A proline in a loop between helices is the landmark of this site on the target, a DUF892 family protein from Cyanophyceae. The neighbouring helical surface mixes glutamates with isoleucines and small polar residues. The binder is a 72-residue minibinder. Nothing here was measured: all structures and effects come from computational prediction.

Target sequence: MRPDRINQQRLIHLEEILEIEYEKLGEFQKELDLSASANANFELRQRIKREILPSIRKHEVEYGELLAKESEAFLISEPDAETAIIQVTQAVEHLESSPLDKYPDEMRQLLMDIREKLEDPGKTAAAKLKVALPVIPLIASYEMELDTEASIVRVWRGIKTLFSNKA

Starting binder: SNHHEHERRMAELARLLELLEEKLRNLGPGEEFLRRIVERRMKWVRKMKESGGYSDSSFRVAVKLVRRVLAQ

Modelled complex:
């Protein structure tokens, strides 16, 4: 095992930050469901869109980048990595079932990029997962802003659990 | 032996490709999404057959994904 205390401490801090941010998002969404005021609902949607979701995106992306840097320290089994690769592939294809003009250009490029990484016949599933880790949360961040089924977000949460057994 | 295992896997990929080709021919109008998925699986299988060094995990993943689309 190759310890990098700074990166590992940052991963723990990011987990704590994200837990708080997702709790805050849930509270704002609850308030939105309870509010009858059009003004209040607009304000709440703006806070979610402009403050909460961008902060979550920033931290999830940093988390994915750090996991990729530290991935050798996490001895992910090939069956777990294979399951993750299958889940990401199917979630990406589900997103691509919608018309492409629904998605920003940046999101479409990320979908193309991740497909190339996943379809490399020479790499192991663990090696594919390592190179995909910085990309998956970027796609998930766009998915959260589209107010659609959150299939990449759910897959990303599952992938993070493969790495959370190390503090 | 690795020689026999490789031959067996190549034969399986060829068989799956034939099944995908048949699936593609049998898709009708209104199945455009499934057509795109079948075409992607065919491209992936062809790439794997052309590769001299596909990994065990790539083979297993591809077979599972192909079988799932054939079942639709």
């Amino acid at each position: 095992m190759r310890p990098d205390r700074i990166n590992q401490q940052r991963l723990i801090h990011l987990e704590e930050i994200l837990e708080i941010e997702y709790e805050k998002l849930g509270e704002f969404q609850k308030e939105l469901d309870l509010s009858a005021s059009a003004n209040a609902n607009f304000e709440l949607r703006q806070r979610i869109k402009r403050e909460i979701l961008p902060s979550i995106r920033k931290h999830e992306v940093e988390y994915g980048e750090l996991l990729a840097k530290e991935s050798e320290a996490f001895l992910i089994s090939e069956p777990d990595a294979e399951t993750a690769i299958i889940q990401v592939t199917q979630a990406v294809e589900h997103l691509e079932s919608s018309p492409l003009d629904k998605y920003p250009d940046e999101m479409r490029q990320l979908l193309m990029d991740i497909r190339e990484k996943l379809e490399d016949p020479g790499k192991t599933a663990a090696a594919k997962l390592k190179v995909a880790l910085p990309v998956i949360p970027l796609i998930a961040s766009y998915e959260m802003e589209l107010d659609t089924e959150a299939s990449i977000v759910r897959v990303w949460r599952g992938i993070k659990t493969l790495f959370s057994n190390k503090a | 032996s690795n020689h026999h295992e490789h031959e067996r896997r190549m034969a399986e990929l060829a068989r799956l490709l034939e099944l995908l080709e048949e699936k593609l021919r049998n898709l009708g109008p209104g199945e455009e999404f499934l057509r795109r998925i079948v075409e992607r699986r065919m491209k992936w299988v062809r790439k794997m057959k052309e590769s001299g060094g596909y990994s065990d995990s790539s083979f297993r993943v591809a077979v599972k994904l192909v079988r799932r689309v054939l079942a639709q």

At the start, the binder's second helix lies against the target's Glu93, Glu96 and Glu119. The loop that follows meets the target's proline, Pro121, and the third helix runs along the target from Glu78 to Gln90.

## Round 1: Ser58Asn

The binder's Ser58, in the third helix, rests on the target's Pro121 and hydrogen-bonds to Lys128 and the backbone of Asp120, Pro121 and Lys123. Replacing it with asparagine is expected to hurt badly. The variant cannot be placed reliably on the target. A longer amide probably does not fit where the small hydroxyl nestles into the loop.

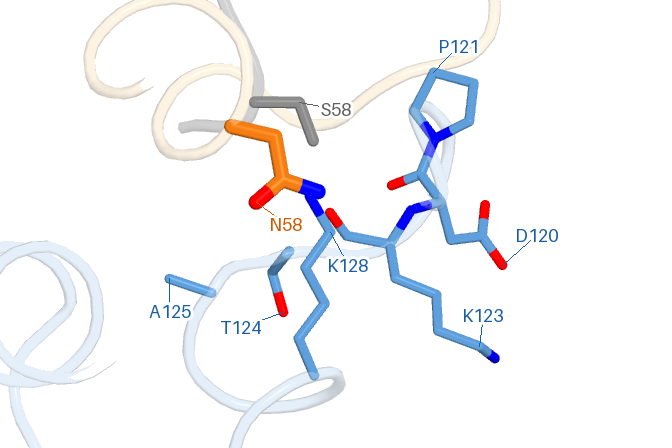
Ser58Asn overlaid on the earlier pose near Asp120, Pro121, Lys123 and Lys128, with the old side chain gray, the new one orange and target residues blue. These views use one predicted model apiece and draw its polar contacts as dashes; the text goes by what most predictions agree on, which may be fewer bonds.

## Round 2: Arg60Glu

Arg60, also in the binder's third helix, forms a salt bridge with the target's Glu82. Glutamate here is expected to hurt severely, and no dependable binding mode emerges. The mutation removes the bridge and would bring two negative charges together, both of which may contribute.

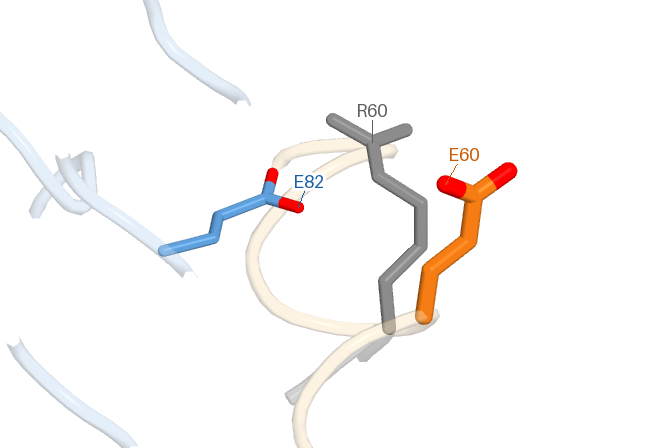
Arg60Glu superimposed on the earlier pose, with the target's Glu82.

## Round 3: Ile37Asn

In the binder's second helix, Ile37 leans against the target's Glu93. Asparagine is expected to make little difference, and isoleucine stays. The new side chain only grazes Glu93, while the binder's Arg41 comes near the like-charged Arg115 of the target. The isoleucine contact seems to contribute little.

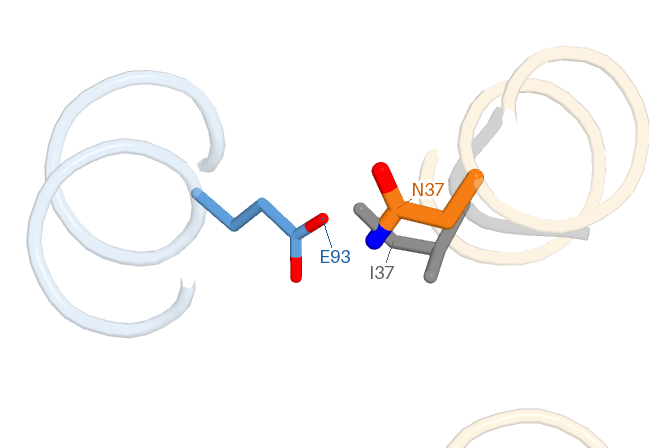
Ile37Asn beside the target's Glu93.

## Round 4: Arg60Gln

This mutation puts a neutral amide in place of the binder arginine that pairs with the target's Glu82. It is expected to hurt greatly, leaving the binder's placement uncertain. Glutamine adds no repulsion, so losing arginine's own interaction appears sufficient to do the damage.

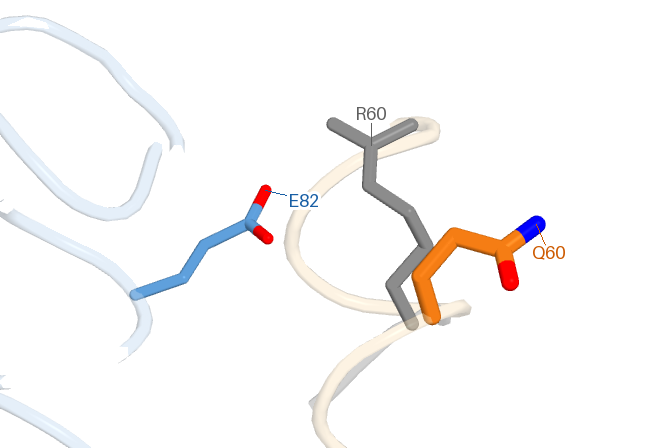
Arg60Gln laid onto the earlier pose, next to the target's Glu82.

## Round 5: Val61Phe

Val61 in the binder's third helix sits against the target's Glu82 and Ile86. With phenylalanine, the mutation is expected to hurt considerably. The model finds no convincing arrangement of the complex, plausibly because the ring is too large for the gap between these helices.

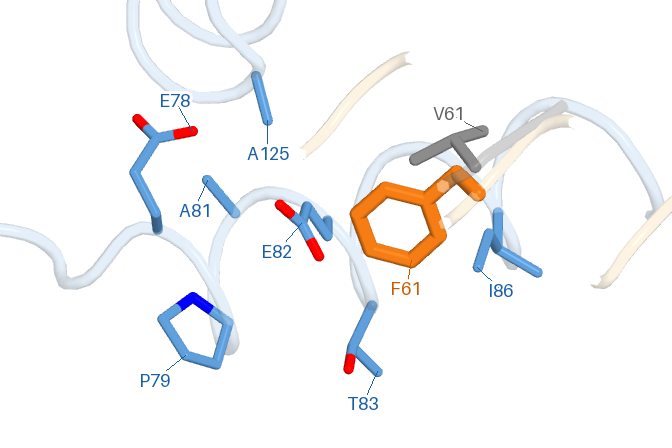
Val61Phe overlaid on the earlier pose among target residues including Glu82, Thr83 and Ile86.

## Round 6: Arg36Tyr

Arg36, in the binder's second helix, just brushes the target's Glu96 and Ser97. Tyrosine is expected to hurt a great deal, and the variant has no trustworthy docked position. Such slight contacts do not explain the loss, though a positive charge near this acidic surface may matter.

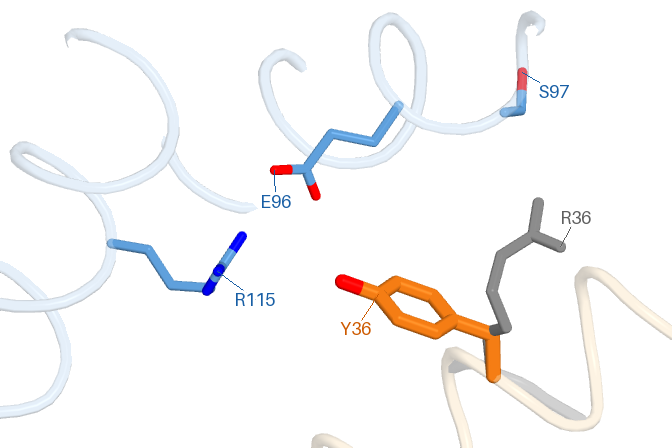
Arg36Tyr superimposed on the earlier pose, with the target's Glu96, Ser97 and Arg115.

## Round 7: Ser55Thr

Ser55, in the binder's loop, shares a backbone-to-backbone hydrogen bond with the target's Pro121 and also bonds to the backbone of Lys123. Threonine is expected to help, and this variant becomes the best design so far. Thr55 keeps those bonds and adds packing against Gly122, Lys123 and Thr124. Elsewhere, the binder's Arg36 gains a hydrogen bond to the backbone of the target's Glu96. The extra methyl group likely fills space along the loop without sacrificing the hydroxyl.

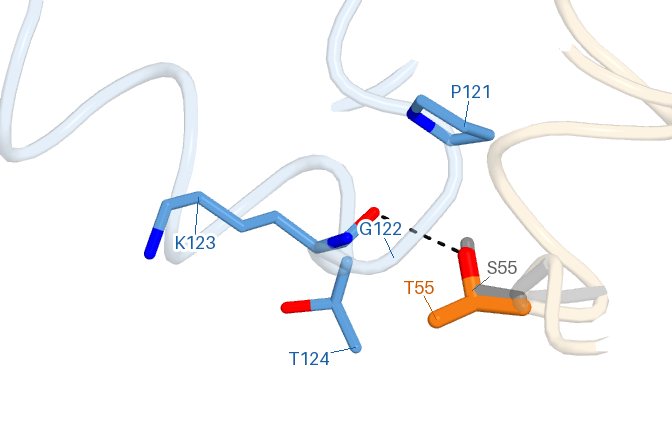
Ser55Thr against the target's Pro121, Gly122, Lys123 and Thr124.

## Round 8: Tyr54Arg

Next to the newly adopted Thr55, the binder's Tyr54 lies against the target's Pro121. Relative to the best design so far, arginine is expected to hurt sharply. Arg54 makes no lasting contact, and Thr55 loses its hydrogen bonds to Pro121 and Lys123 and its packing against Gly122. The binder's Ser57 gains contacts with the target's Glu82 and Thr124, evidently too little to compensate. Aromatic rings stack well on proline, and this one may hold the two loops in register.

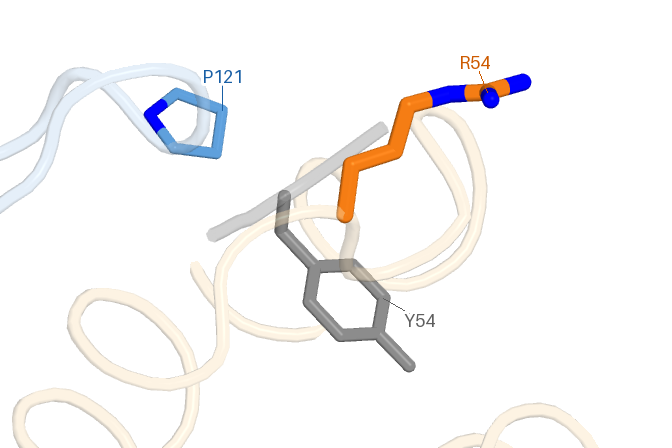
Tyr54Arg near the target's Pro121.

## Round 9: Arg60Lys

Lysine retains the positive charge with which the binder's Arg60 engages the target's Glu82. The mutation is expected to hurt substantially. Lys60 scarcely reaches the glutamate, which suggests that charge alone is insufficient. Arginine's length and its flat guanidinium group, well matched to a carboxylate, are probably needed too.

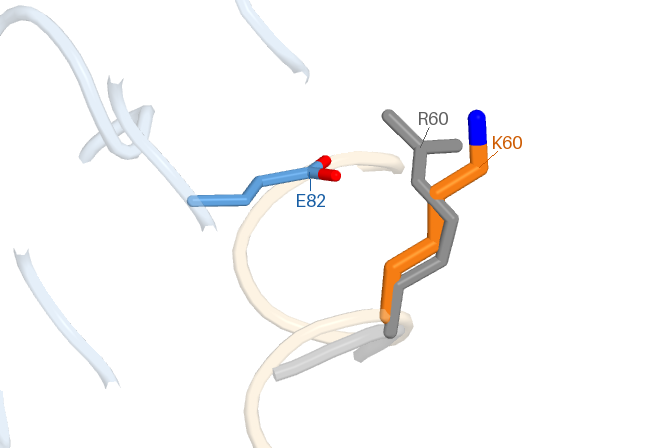
Arg60Lys and the target's Glu82.

## Round 10: Arg68Asn

Near the end of the binder's third helix, Arg68 hydrogen-bonds to the target's Gln90. Asparagine is expected to leave binding about the same and is not kept. Asn68 hardly meets Gln90. Meanwhile the binder's Arg40 gains a salt bridge with the target's Glu93, and Ser57 picks up contacts with the target's Glu82 and Thr124. The lost bond may be minor, or offset by these gains.

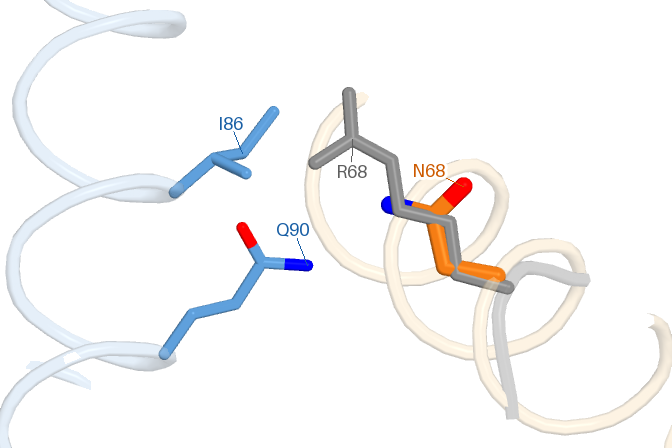
Arg68Asn with the target's Ile86 and Gln90.

## Round 11: Leu65Lys

Leu65, in the binder's third helix, covers the target's Ile86, Thr89 and Gln90. Introducing lysine is expected to hurt heavily, and the predicted complex becomes unreliable. The likely cost is trading snug nonpolar packing for a charge in a patch that offers no acidic partner.

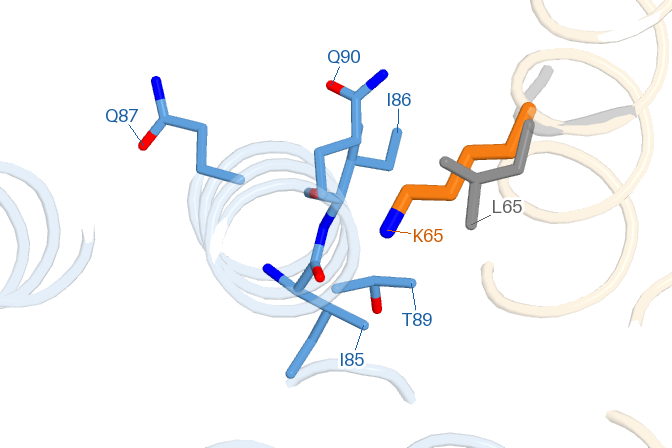
Leu65Lys laid onto the earlier pose, near target residues including Ile86, Thr89 and Gln90.

## Round 12: Arg40Asp

Arg40 in the binder's second helix forms a salt bridge with the target's Glu96 and lies against Arg115, despite their shared charge. The change to aspartate is expected to hurt markedly. No well-defined complex is predicted. Although aspartate could in principle attract Arg115, it is short, gives up the bridge and would probably be repelled by Glu93 and Glu96.

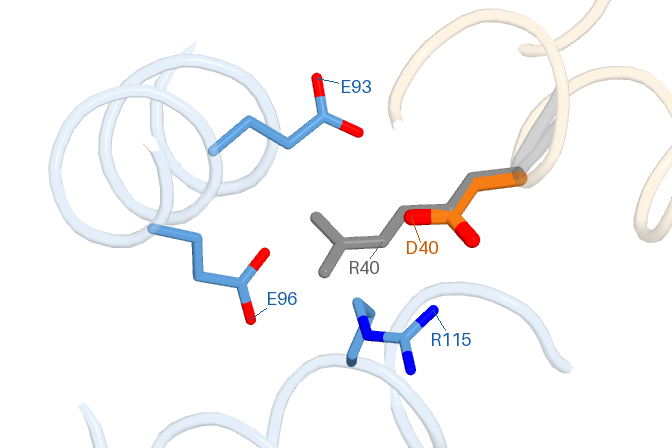
Arg40Asp overlaid on the earlier pose, with the target's Glu93, Glu96 and Arg115.

## Round 13: Phe33His

In the best design so far, Phe33 of the binder's second helix rests on the target's Glu93, Glu96 and Ser97. Histidine is expected to help, and it is carried forward alongside Thr55. His33 still lies against Glu96 and Ser97 and now hydrogen-bonds to the backbone of Glu93. A ring that can donate a hydrogen bond seems to suit this polar surface better than a purely hydrocarbon one.

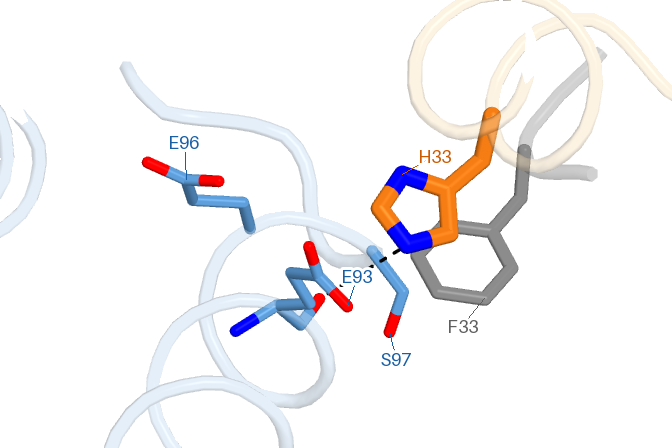
Phe33His against the target's Glu93, Glu96 and Ser97.

## Round 14: Arg60Pro

In the Phe33His/Ser55Thr design, the binder's Arg60 both leans on the target's Glu82 and forms a salt bridge with it. Proline is expected to hurt by a wide margin. Pro60 makes only glancing contact, the binder's Ser58 loses its bond to the target's Lys128, and Leu65 slips off the target's Gln90. As with the other replacements here, the missing arginine bridge is the likely cause, and proline may also distort the helix.

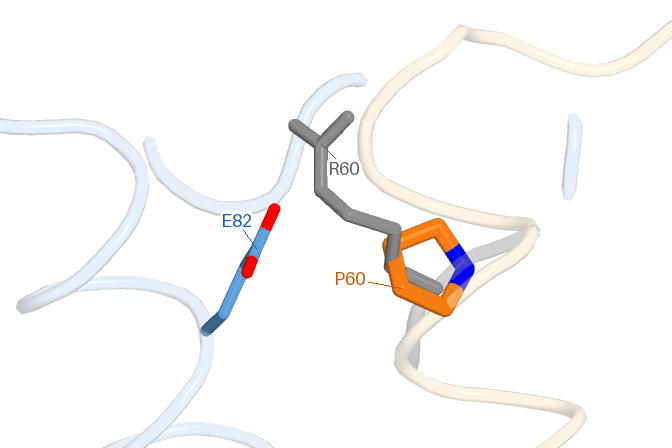
Arg60Pro beside the target's Glu82.

## Round 15: Arg68Tyr

The binder's Arg68 now lies against the target's Gln90 as well as hydrogen-bonding to it. Tyrosine is expected neither to help nor to hurt appreciably, so arginine remains. The ring settles against Ile86 and Gln90 without the hydrogen bond. This position at the rim appears indifferent to which of these contacts it makes.

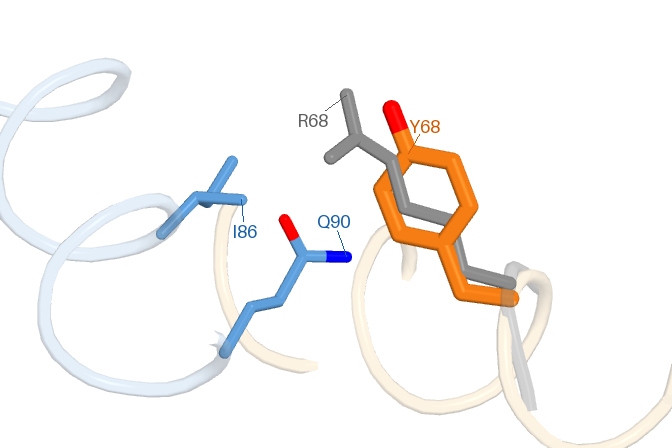
Arg68Tyr with the target's Ile86 and Gln90.

## Round 16: Val61Ser

Serine puts a small hydroxyl where the binder's Val61 contacts the target's Glu82 and Ile86. This mutation is expected to hurt strongly. Ser61 is left almost out of reach of both residues. Taken with the phenylalanine result, this suggests a space that needs filling by a nonpolar side chain of about valine's size.

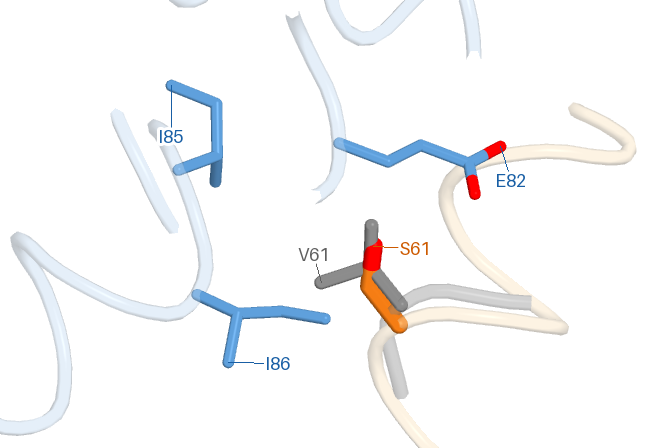
Val61Ser facing the target's Glu82, Ile85 and Ile86.

## Round 17: Arg68Lys

This mutation exchanges the binder arginine that touches and hydrogen-bonds to the target's Gln90 for another basic residue. No clear change is expected, and the best design so far stands. Lys68 touches Gln90 without the bond, while the binder's Val61 and Leu65 lose their packing against Ile86 and Gln90, respectively. The contacts do not explain why those losses cost so little, but position 68 again looks tolerant.

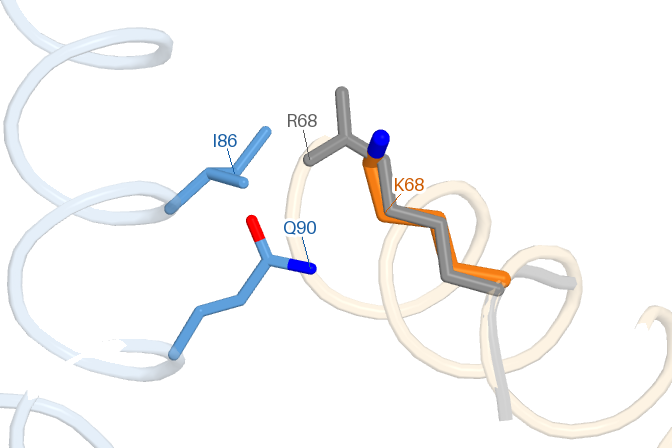
Arg68Lys near the target's Ile86 and Gln90.

## The final design

The best design overall is Phe33His/Ser55Thr. It is predicted to be far better than the starting binder, and its interface is modelled with confidence.

Final binder: SNHHEHERRMAELARLLELLEEKLRNLGPGEEHLRRIVERRMKWVRKMKESGGYTDSSFRVAVKLVRRVLAQ

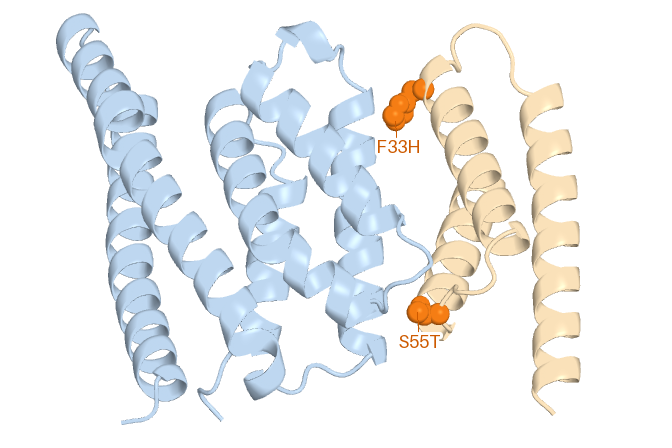
The final complex, with the target pale blue, the binder pale orange and the side chains that differ from the start as orange spheres.

At the target's Pro121 loop, the predictions favor a close fit built on backbone hydrogen bonds. The binder supplies it with the ring of Tyr54, the hydroxyl and methyl of Thr55, and the small Ser58. Arginine at 54 and asparagine at 58 are best avoided.

Along the binder's third helix, they favor arginine specifically at 60, facing the target's Glu82, with compact nonpolar packing from Val61 and Leu65 around the target's Ile86. Even lysine is a poor substitute at 60. A bulky ring or a small polar group at 61 is disfavored, as is lysine at 65.

Against the target's Glu93 and Glu96, the predictions favor a hydrogen-bonding histidine at binder position 33 and keeping Arg36 and Arg40, rather than tyrosine and aspartate, respectively. Binder positions 37 and 68 accept the substitutions tried with little predicted effect and appear to offer the most freedom.